# Side-chain swaps in a minibinder against a DUF4944 protein

The starting design was a helical minibinder of 93 residues, set against a DUF4944 domain-containing protein from Bacillales, with its first two helices and their connecting loop facing the target.

Target sequence: MKKKQYLKWVLLVLILGIGGYWYYSNNAIWGTSDNGMWKANYKKNSDETVGGWIGHIEQKSGGKVQIKEIRFTDNEKTLMKDGNFHEKRREDGEDRSVTKLDPFSTDFYLGNPPKKNHVYKLHITWEKKGHFQTDTFRLK

Starting binder: SEDLDLAREALRRFRRAHEFIARHVDRQDISADSYQGIAENAISLREKVVIVADAVEEESDELAQIKKEMEEVAGDVGKLIDKIEAKKKEAEN

Structure prediction before any mutation:
Amino acid sequence: MKKKQYLKWVLLVLILGIGGYWYYSNNAIWGTSDNGMWKANYKKNSDETVGGWIGHIEQKSGGKVQIKEIRFTDNEKTLMKDGNFHEKRREDGEDRSVTKLDPFSTDFYLGNPPKKNHVYKLHITWEKKGHFQTDTFRLK
Amino acid sequence: SEDLDLAREALRRFRRAHEFIARHVDRQDISADSYQGIAENAISLREKVVIVADAVEEESDELAQIKKEMEEVAGDVGKLIDKIEAKKKEAEN
């Protein structure tokens, strides 16, 4: 009786935990833009309860900018595009849409791992002082 | 009790997982293939919620309430799966 109950909870914890750790360790892709302004990765979600894959994007230089669009592509096919960025932080304290914080960071969520021999790129369009620029770089 | 603490933690994680997926599904311009992958994750989440909810024994009023709330989360994730499939069809057009 007690062994069965303990084993039940141990199996529950294992189901929730082990798969994410294994995939997180082995399959991430990473990149930095040529100008050093952007660093990003796309890795398995460590929270196996959620599952899927999370992209993380951090601004490393360039001061305050306004993000206009972030696009993530697989062999030039768009997997995700997000253009809904705002100047102000949301009240919930987690706000990936605020573009004038320095440093800027955001995430995105997709369901699929990166495929071998596919080219994954981020395309970050931003504005500073009325000038637009798109930084494009590969994650590998 | 240890069982109650574990059940509360599981429920909290299931709620956060549901909310996380739902929030990102509302993001615009995700490809149909990406929606399919997200749907598979949501299906897996629902399966985990059902398995854990079934494993919760109603030995106290608190555990019975947590089990009921897990069943509600499973229903909510089912609705989210329907929403994801609808968005996938829109992205295919």

None of these binders was made or assayed; all structures and outcomes were computed. Target residues are always identified as such, and all others belong to the binder.

Along helix 1, F14, A17, F20 and I21 covered a patch formed by target T49, V50, I54 and Y109, while H24 and R27 reached target D107 and D82, respectively. The loop paired its backbone with target L79 and K81. From helix 2, D33 formed a salt bridge with target K77, and I38 and N41 met target Y109. Each variant was built on, and compared with, the best design up to that point, called the reference.

1. The first swap was I to E at position 38, where isoleucine had rested against target Y109 and L110. The variant behaved in the prediction as a compromised binder. Glutamate still reached target Y109 but let go of the neighboring leucine, and a carboxylate was probably costly to strip of water on this hydrophobic surface.

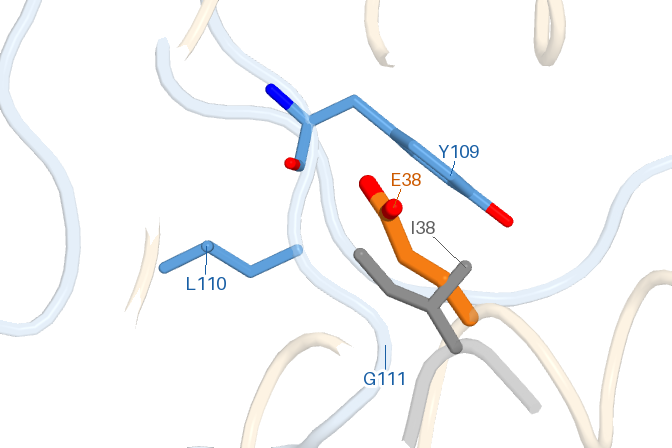
I to E at position 38 beside target Y109 and L110, with the old side chain gray, the new one orange and target residues blue. Dashes in these pictures mark polar contacts in a single prediction; some don't hold up in repeat predictions, and the text doesn't count them.

2. N to K at position 41 replaced an asparagine that touched target G51 and hydrogen-bonded to target Y109. With lysine present, the binder's predicted hold stayed about the same, and the reference stood. Lysine lay along target G51 and G52 without the hydrogen bond, perhaps trading a polar interaction for broader coverage.

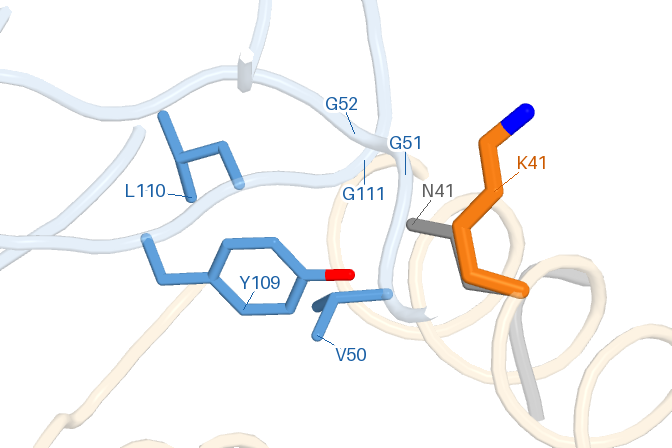
N to K at position 41, with target G51, G52 and Y109.

3. F to L at position 20 removed a helix 1 ring that sat among target V50, I54 and Y109. The swap was predicted to be affinity-neutral and was not kept. Leucine touched only target Y109, suggesting that a smaller hydrophobic group could suffice here.

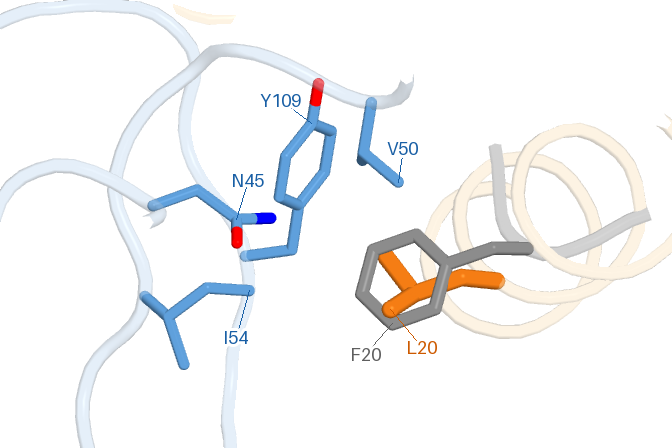
F to L at position 20, with target V50, I54 and Y109.

4. A to L at position 7 enlarged a helix 1 residue that had no lasting contact with the target. In sum, the computed change was neutral, and alanine stayed. Leucine found no steady partner either, so its extra surface presumably went unused.

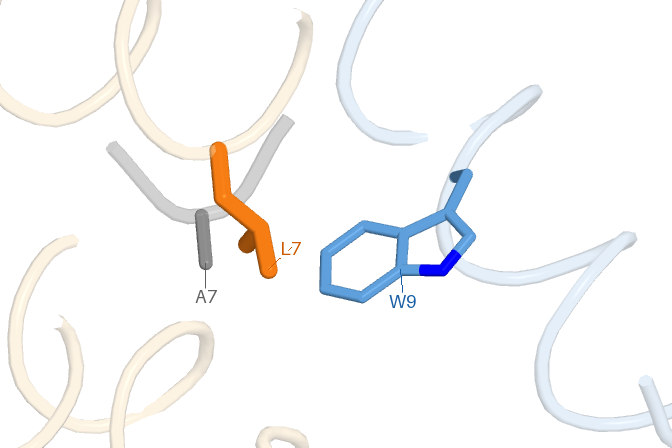
A to L at position 7, with target W9.

5. This variant combined F to I at position 20 with R to L at position 23. The phenylalanine had contacted target V50, I54 and Y109, whereas the arginine had no consistent partner. Under these swaps, the modeled interface became neither stronger nor weaker, and neither was retained. I20 touched target V50, L23 reached target V98, and H24 lost its hydrogen bond to target D107. Position 20 again seemed to accept an aliphatic residue, although gains and losses may have canceled.

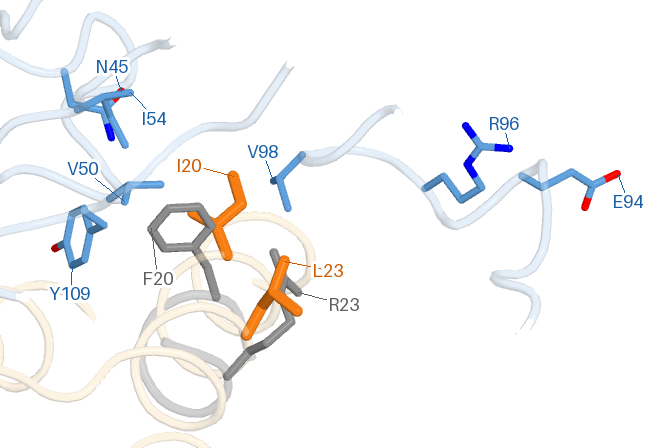
F to I at position 20 and R to L at position 23, with target V50, I54, V98 and Y109.

6. In helix 2, L to F at position 45 came with V to E at position 52. The leucine had grazed target T49, and the valine had leaned on target L12. The modeled complex suggested essentially unchanged binding, so the reference remained. F45 settled against target T49 while E52 had no regular contact, and one effect may have offset the other.

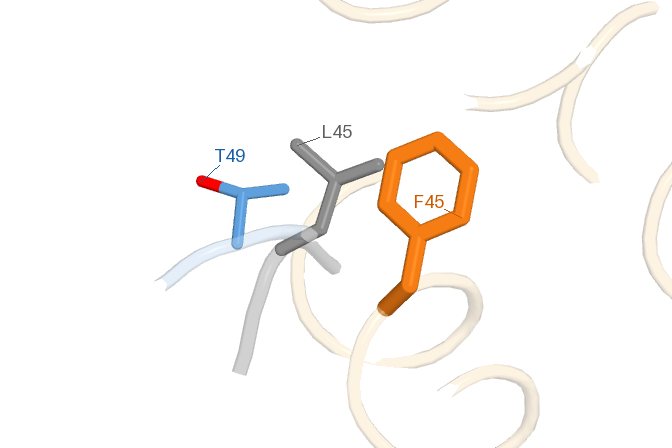
L to F at position 45, with target T49.

7. A to W at position 17 was paired with K to Q at position 48. The alanine had fitted against target T49 and V50; the lysine had touched target I15 and hydrogen-bonded to the backbone of target E48. This variant was predicted to be a severely compromised binder. W17 extended to target N45 and D47, Q48 moved to target L16 and the backbone of target T49, and the whole binder shifted, parting F20 from target V50. Tryptophan may have acted as a wedge where a methyl group had fitted, though its effect could not be separated from the loss of lysine.

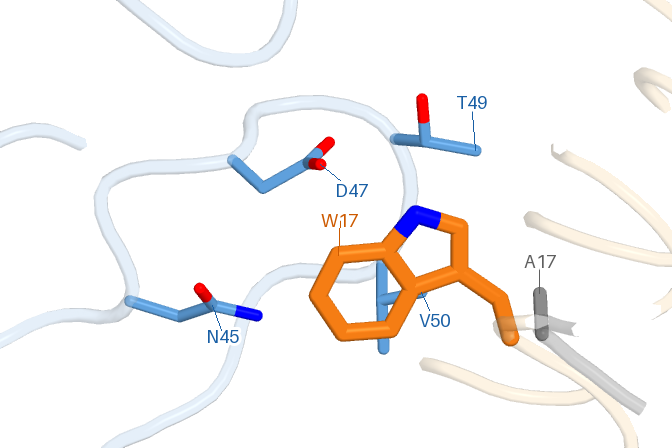
A to W at position 17, with target N45, D47, T49 and V50.

8. Next came D to E at position 29 and N to H at position 41. The loop aspartate had lain against target K81, backbone bonded to backbone, and the asparagine had met target G51 and Y109. With both swaps present, the binder's hold was predicted to tighten, and this variant became the reference. E29 kept the backbone bond and added a salt bridge to target K81, plausibly through its longer reach. H41 nestled against target G51, G52 and G111, hydrogen-bonding to the backbones of the latter two. Glycines leave the main chain accessible to a flat, polar ring, but this comparison alone could not assign the credit.

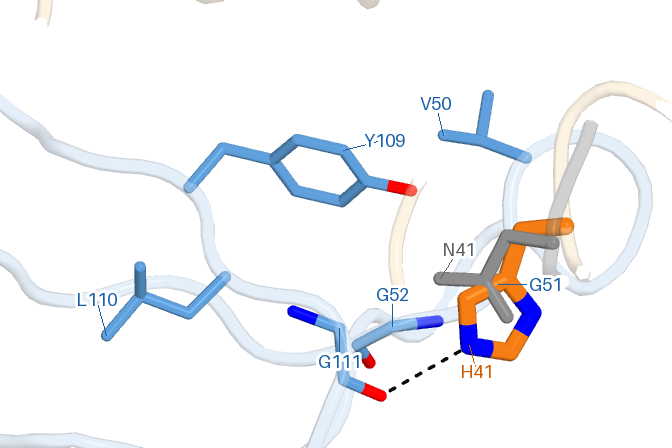
N to H at position 41, with target G51, G52 and G111.

9. D to T at position 3 accompanied F to D at position 20. In the reference, D3 formed a salt bridge with target K4, and F20 covered target V50, I54 and Y109. The prediction marked the pair as affinity-reducing. T3 only brushed target K8, while D20 gave up the hydrophobic contacts and sat near the like charge of target D47. Since leucine and isoleucine had been tolerated at position 20, the acid was a likely culprit, though the lost salt bridge may also have mattered.

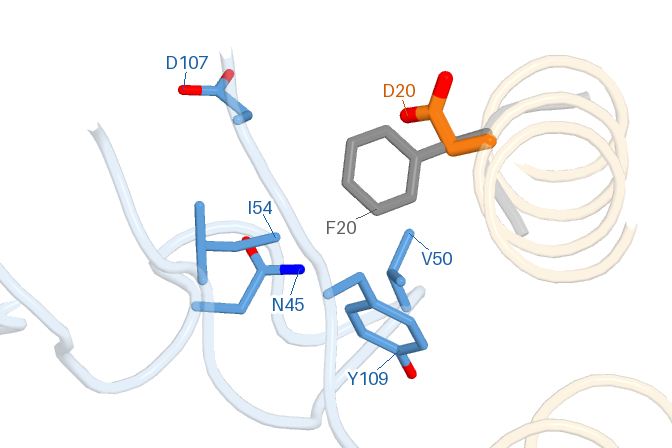
F to D at position 20, with target V50, I54 and Y109.

10. I to L at position 38 changed only the branching of the side chain lying on target Y109 and L110. The computed result was a setback. Leucine touched the same partners, but elsewhere F14 separated from target L14 and Q28 from target F108. Hydrophobicity alone was apparently insufficient, and isoleucine's shape may have helped seat the rest of the binder.

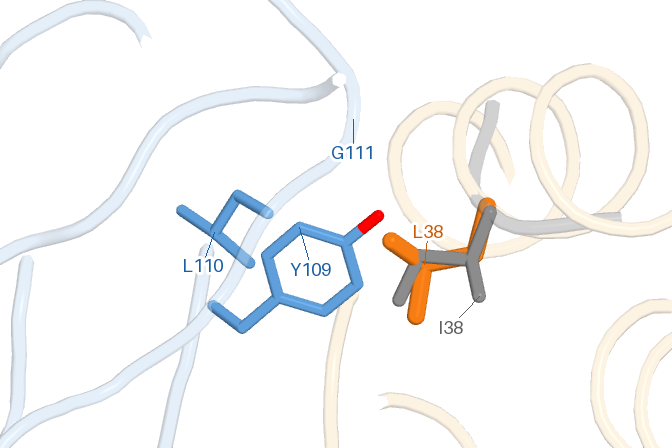
I to L at position 38, with target Y109 and L110.

11. H to R at position 41 replaced the ring lodged against target G51, G52 and G111. Under this swap, the predicted interface was about as strong as before, and histidine stayed. Arginine covered target G51 and G52 without histidine's backbone hydrogen bonds. Those bonds therefore seemed dispensable, a reason for caution in crediting them with the gain in variant 8.

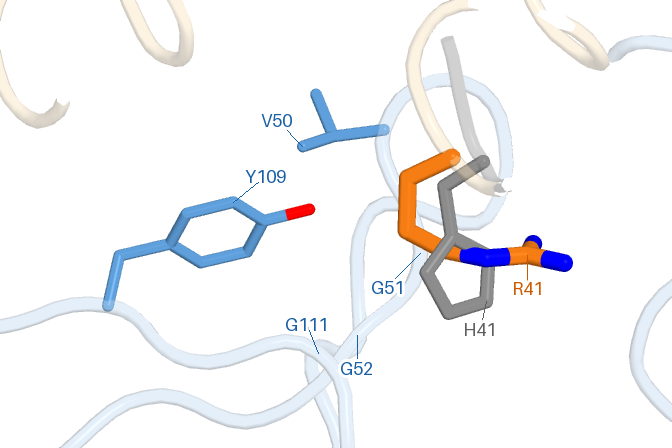
H to R at position 41, with target G51, G52 and G111.

12. H to K at position 24 altered a helix 1 residue that hydrogen-bonded to target D107 and touched target F108 and Y109. The modeled complex suggested tighter binding, and the swap was carried into a new reference. Lysine formed a salt bridge with target D107 while still lying against target Y109. A full positive charge probably suited the aspartate better than a largely neutral histidine, enough to outweigh the lost contact with target F108.

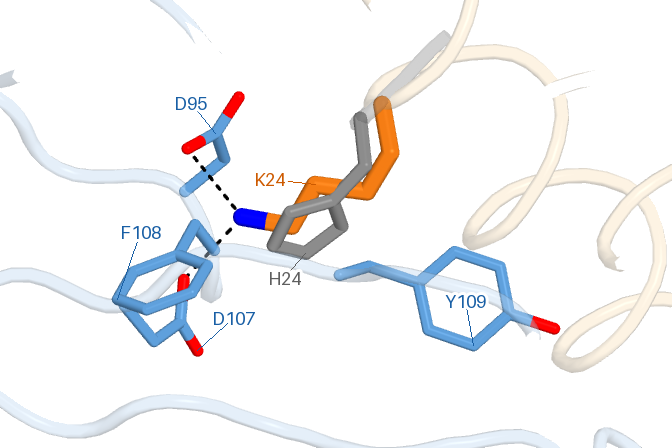
H to K at position 24, with target D107, F108 and Y109.

13. I to Y at position 38 was combined with H to T at position 41. The isoleucine had sat on target Y109 and L110, and the histidine on target G51, G52 and G111. The variant behaved in the model as a much poorer binder. Both new residues contacted target L110, with Y38 bonding to its backbone, but the glycine contacts vanished, and F20 and I21 came away from target Y109. The bulky tyrosine may have disturbed the packing shared by both helices, although threonine could have contributed.

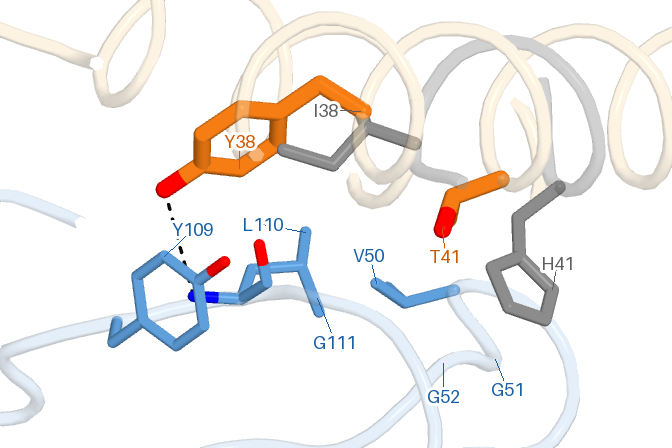
I to Y at position 38 and H to T at position 41, with target G51, G52, Y109, L110 and G111.

14. I to N at position 30 changed a loop residue that only skimmed target L79, M80, Y109 and L110. With asparagine in place, the binder's hold was expected to tighten, and this became the reference. N30 itself made only glancing contacts, but S34 gained a hydrogen bond to the backbone of target L79, and D33 recovered the salt bridge with target K77 seen at the start. The benefit looked indirect, perhaps because asparagine allows backbone conformations that a beta-branched residue resists.

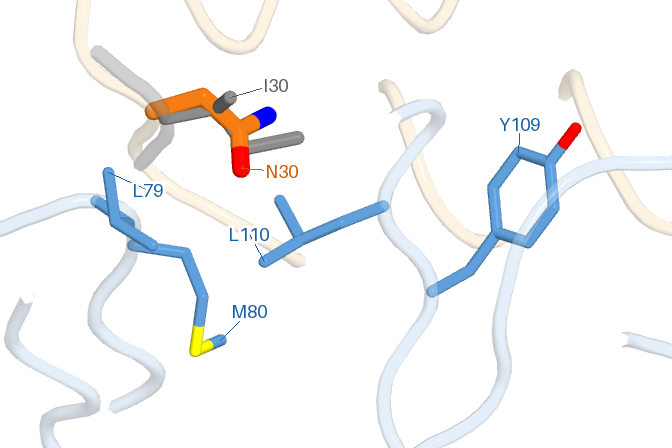
I to N at position 30, with target L79, M80, Y109 and L110.

15. R to V at position 13 came with D to N at position 33. The arginine had scarcely reached target T49, while the aspartate had paired with target K77. The prediction classed the combination as strongly affinity-reducing. The binder could not be placed reliably, so no new contacts could be read. Neutralizing the aspartate would remove its salt bridge, but either swap might have been responsible.

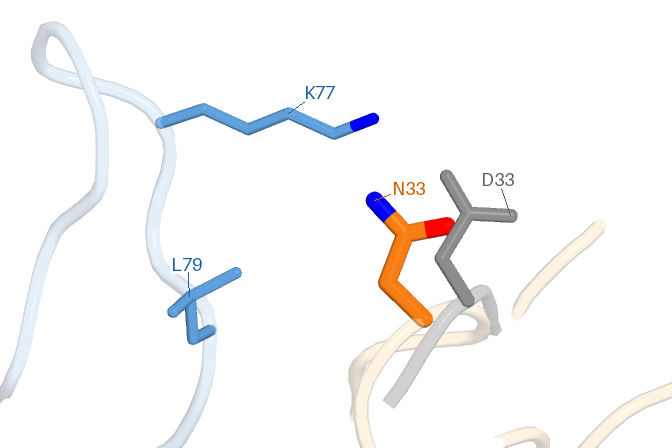
D to N at position 33, overlaid on the reference pose, with target K77 and L79.

16. R to M at position 13 changed that same arginine, at the fringe of target T49, on its own. This amounted to a large predicted setback. Methionine contacted target L16, F20 and I21 left target Y109, and K24 lost its salt bridge to target D107. Arginine's slight contact did not explain so large an effect. Its charge may have helped orient the binder or support its fold, which would also fit variant 15.

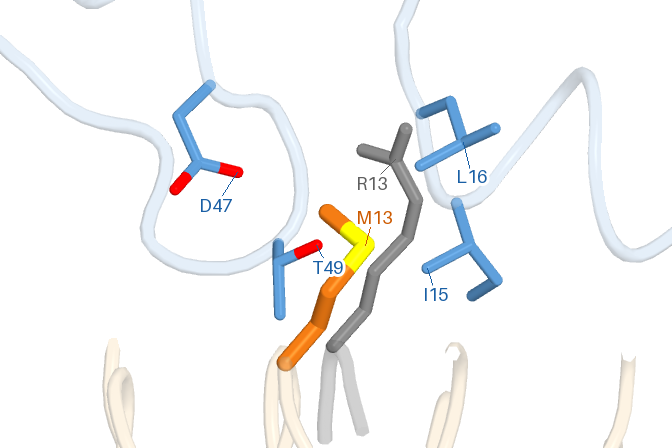
R to M at position 13, with target I15, L16, D47 and T49.

17. E to D at position 29 restored the starting residue where glutamate now lay against target K81 and shared a backbone hydrogen bond with it. Under this swap, the modeled interface became weaker. Aspartate kept only the backbone bond, and the binder shifted, drawing A17 off target V50 and F20 off target Y109. Since the charge was unchanged, glutamate's length appeared to matter, at least in this background.

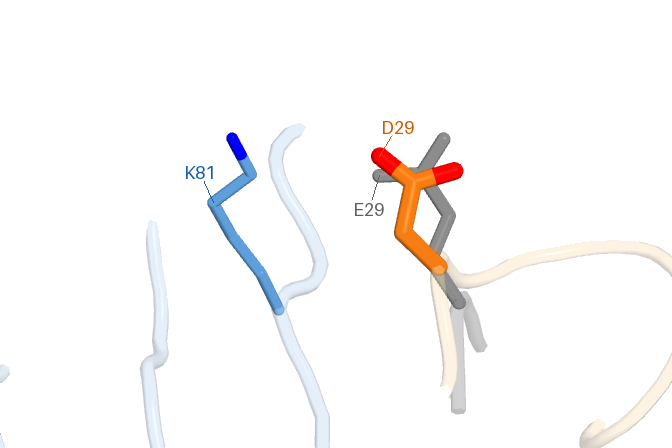
E to D at position 29, with target K81.

18. I to S at position 38 put a small polar residue in place of the isoleucine on target Y109 and L110. The modeling suggested far looser binding and gave no dependable arrangement of the complex. Serine probably left the hydrophobic patch uncovered, in keeping with a site sensitive to both shape and polarity.

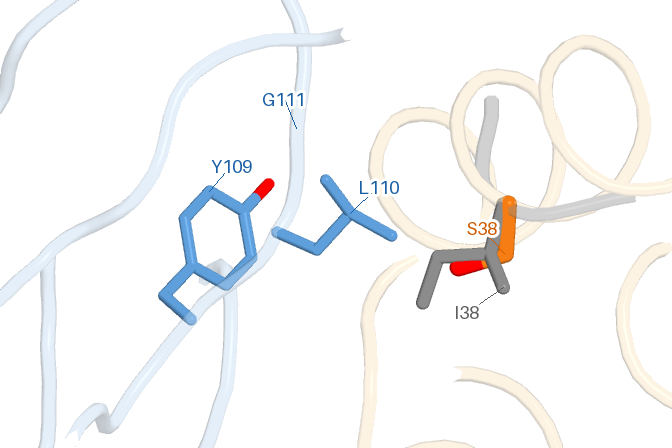
I to S at position 38, with target Y109, L110 and G111.

The best design overall was variant 14, predicted to bind far better than the start and modeled with a confident interface. It carried H to K at position 24, D to E at position 29, I to N at position 30 and N to H at position 41.

Final binder: SEDLDLAREALRRFRRAHEFIARKVDRQENSADSYQGIAEHAISLREKVVIVADAVEEESDELAQIKKEMEEVAGDVGKLIDKIEAKKKEAEN

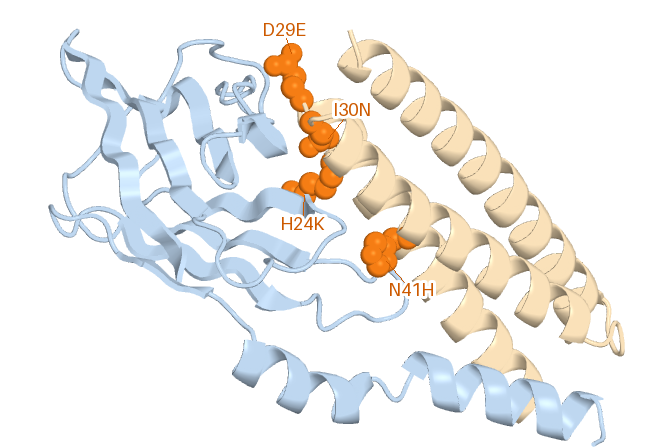
The final complex, with the target pale blue, the binder pale orange and side chains that differ from the start as orange spheres.

Taken together, the predictions favored a closely fitted hydrophobic center over target V50, I54, Y109 and L110. Isoleucine was preferred at position 38, even over leucine, whereas position 20 accepted phenylalanine, leucine or isoleucine, with I21 alongside and a small residue probably best at 17. Position 41, facing the target's glycines, was served about equally by histidine and arginine.

Around that center, the predictions favored lysine at 24 opposite target D107, glutamate at 29 beside target K81, and asparagine at 30 in the loop that followed the target's strand. They also favored keeping arginine at 13 despite its slight contact. The best design retained salt bridges from R27 to target D82 and from D33 to target K77, though neither was tested alone. The changes to avoid were replacing I38 or R13 and shortening E29, and, on the less certain evidence of paired swaps, putting bulk at 17 or an acid at 20.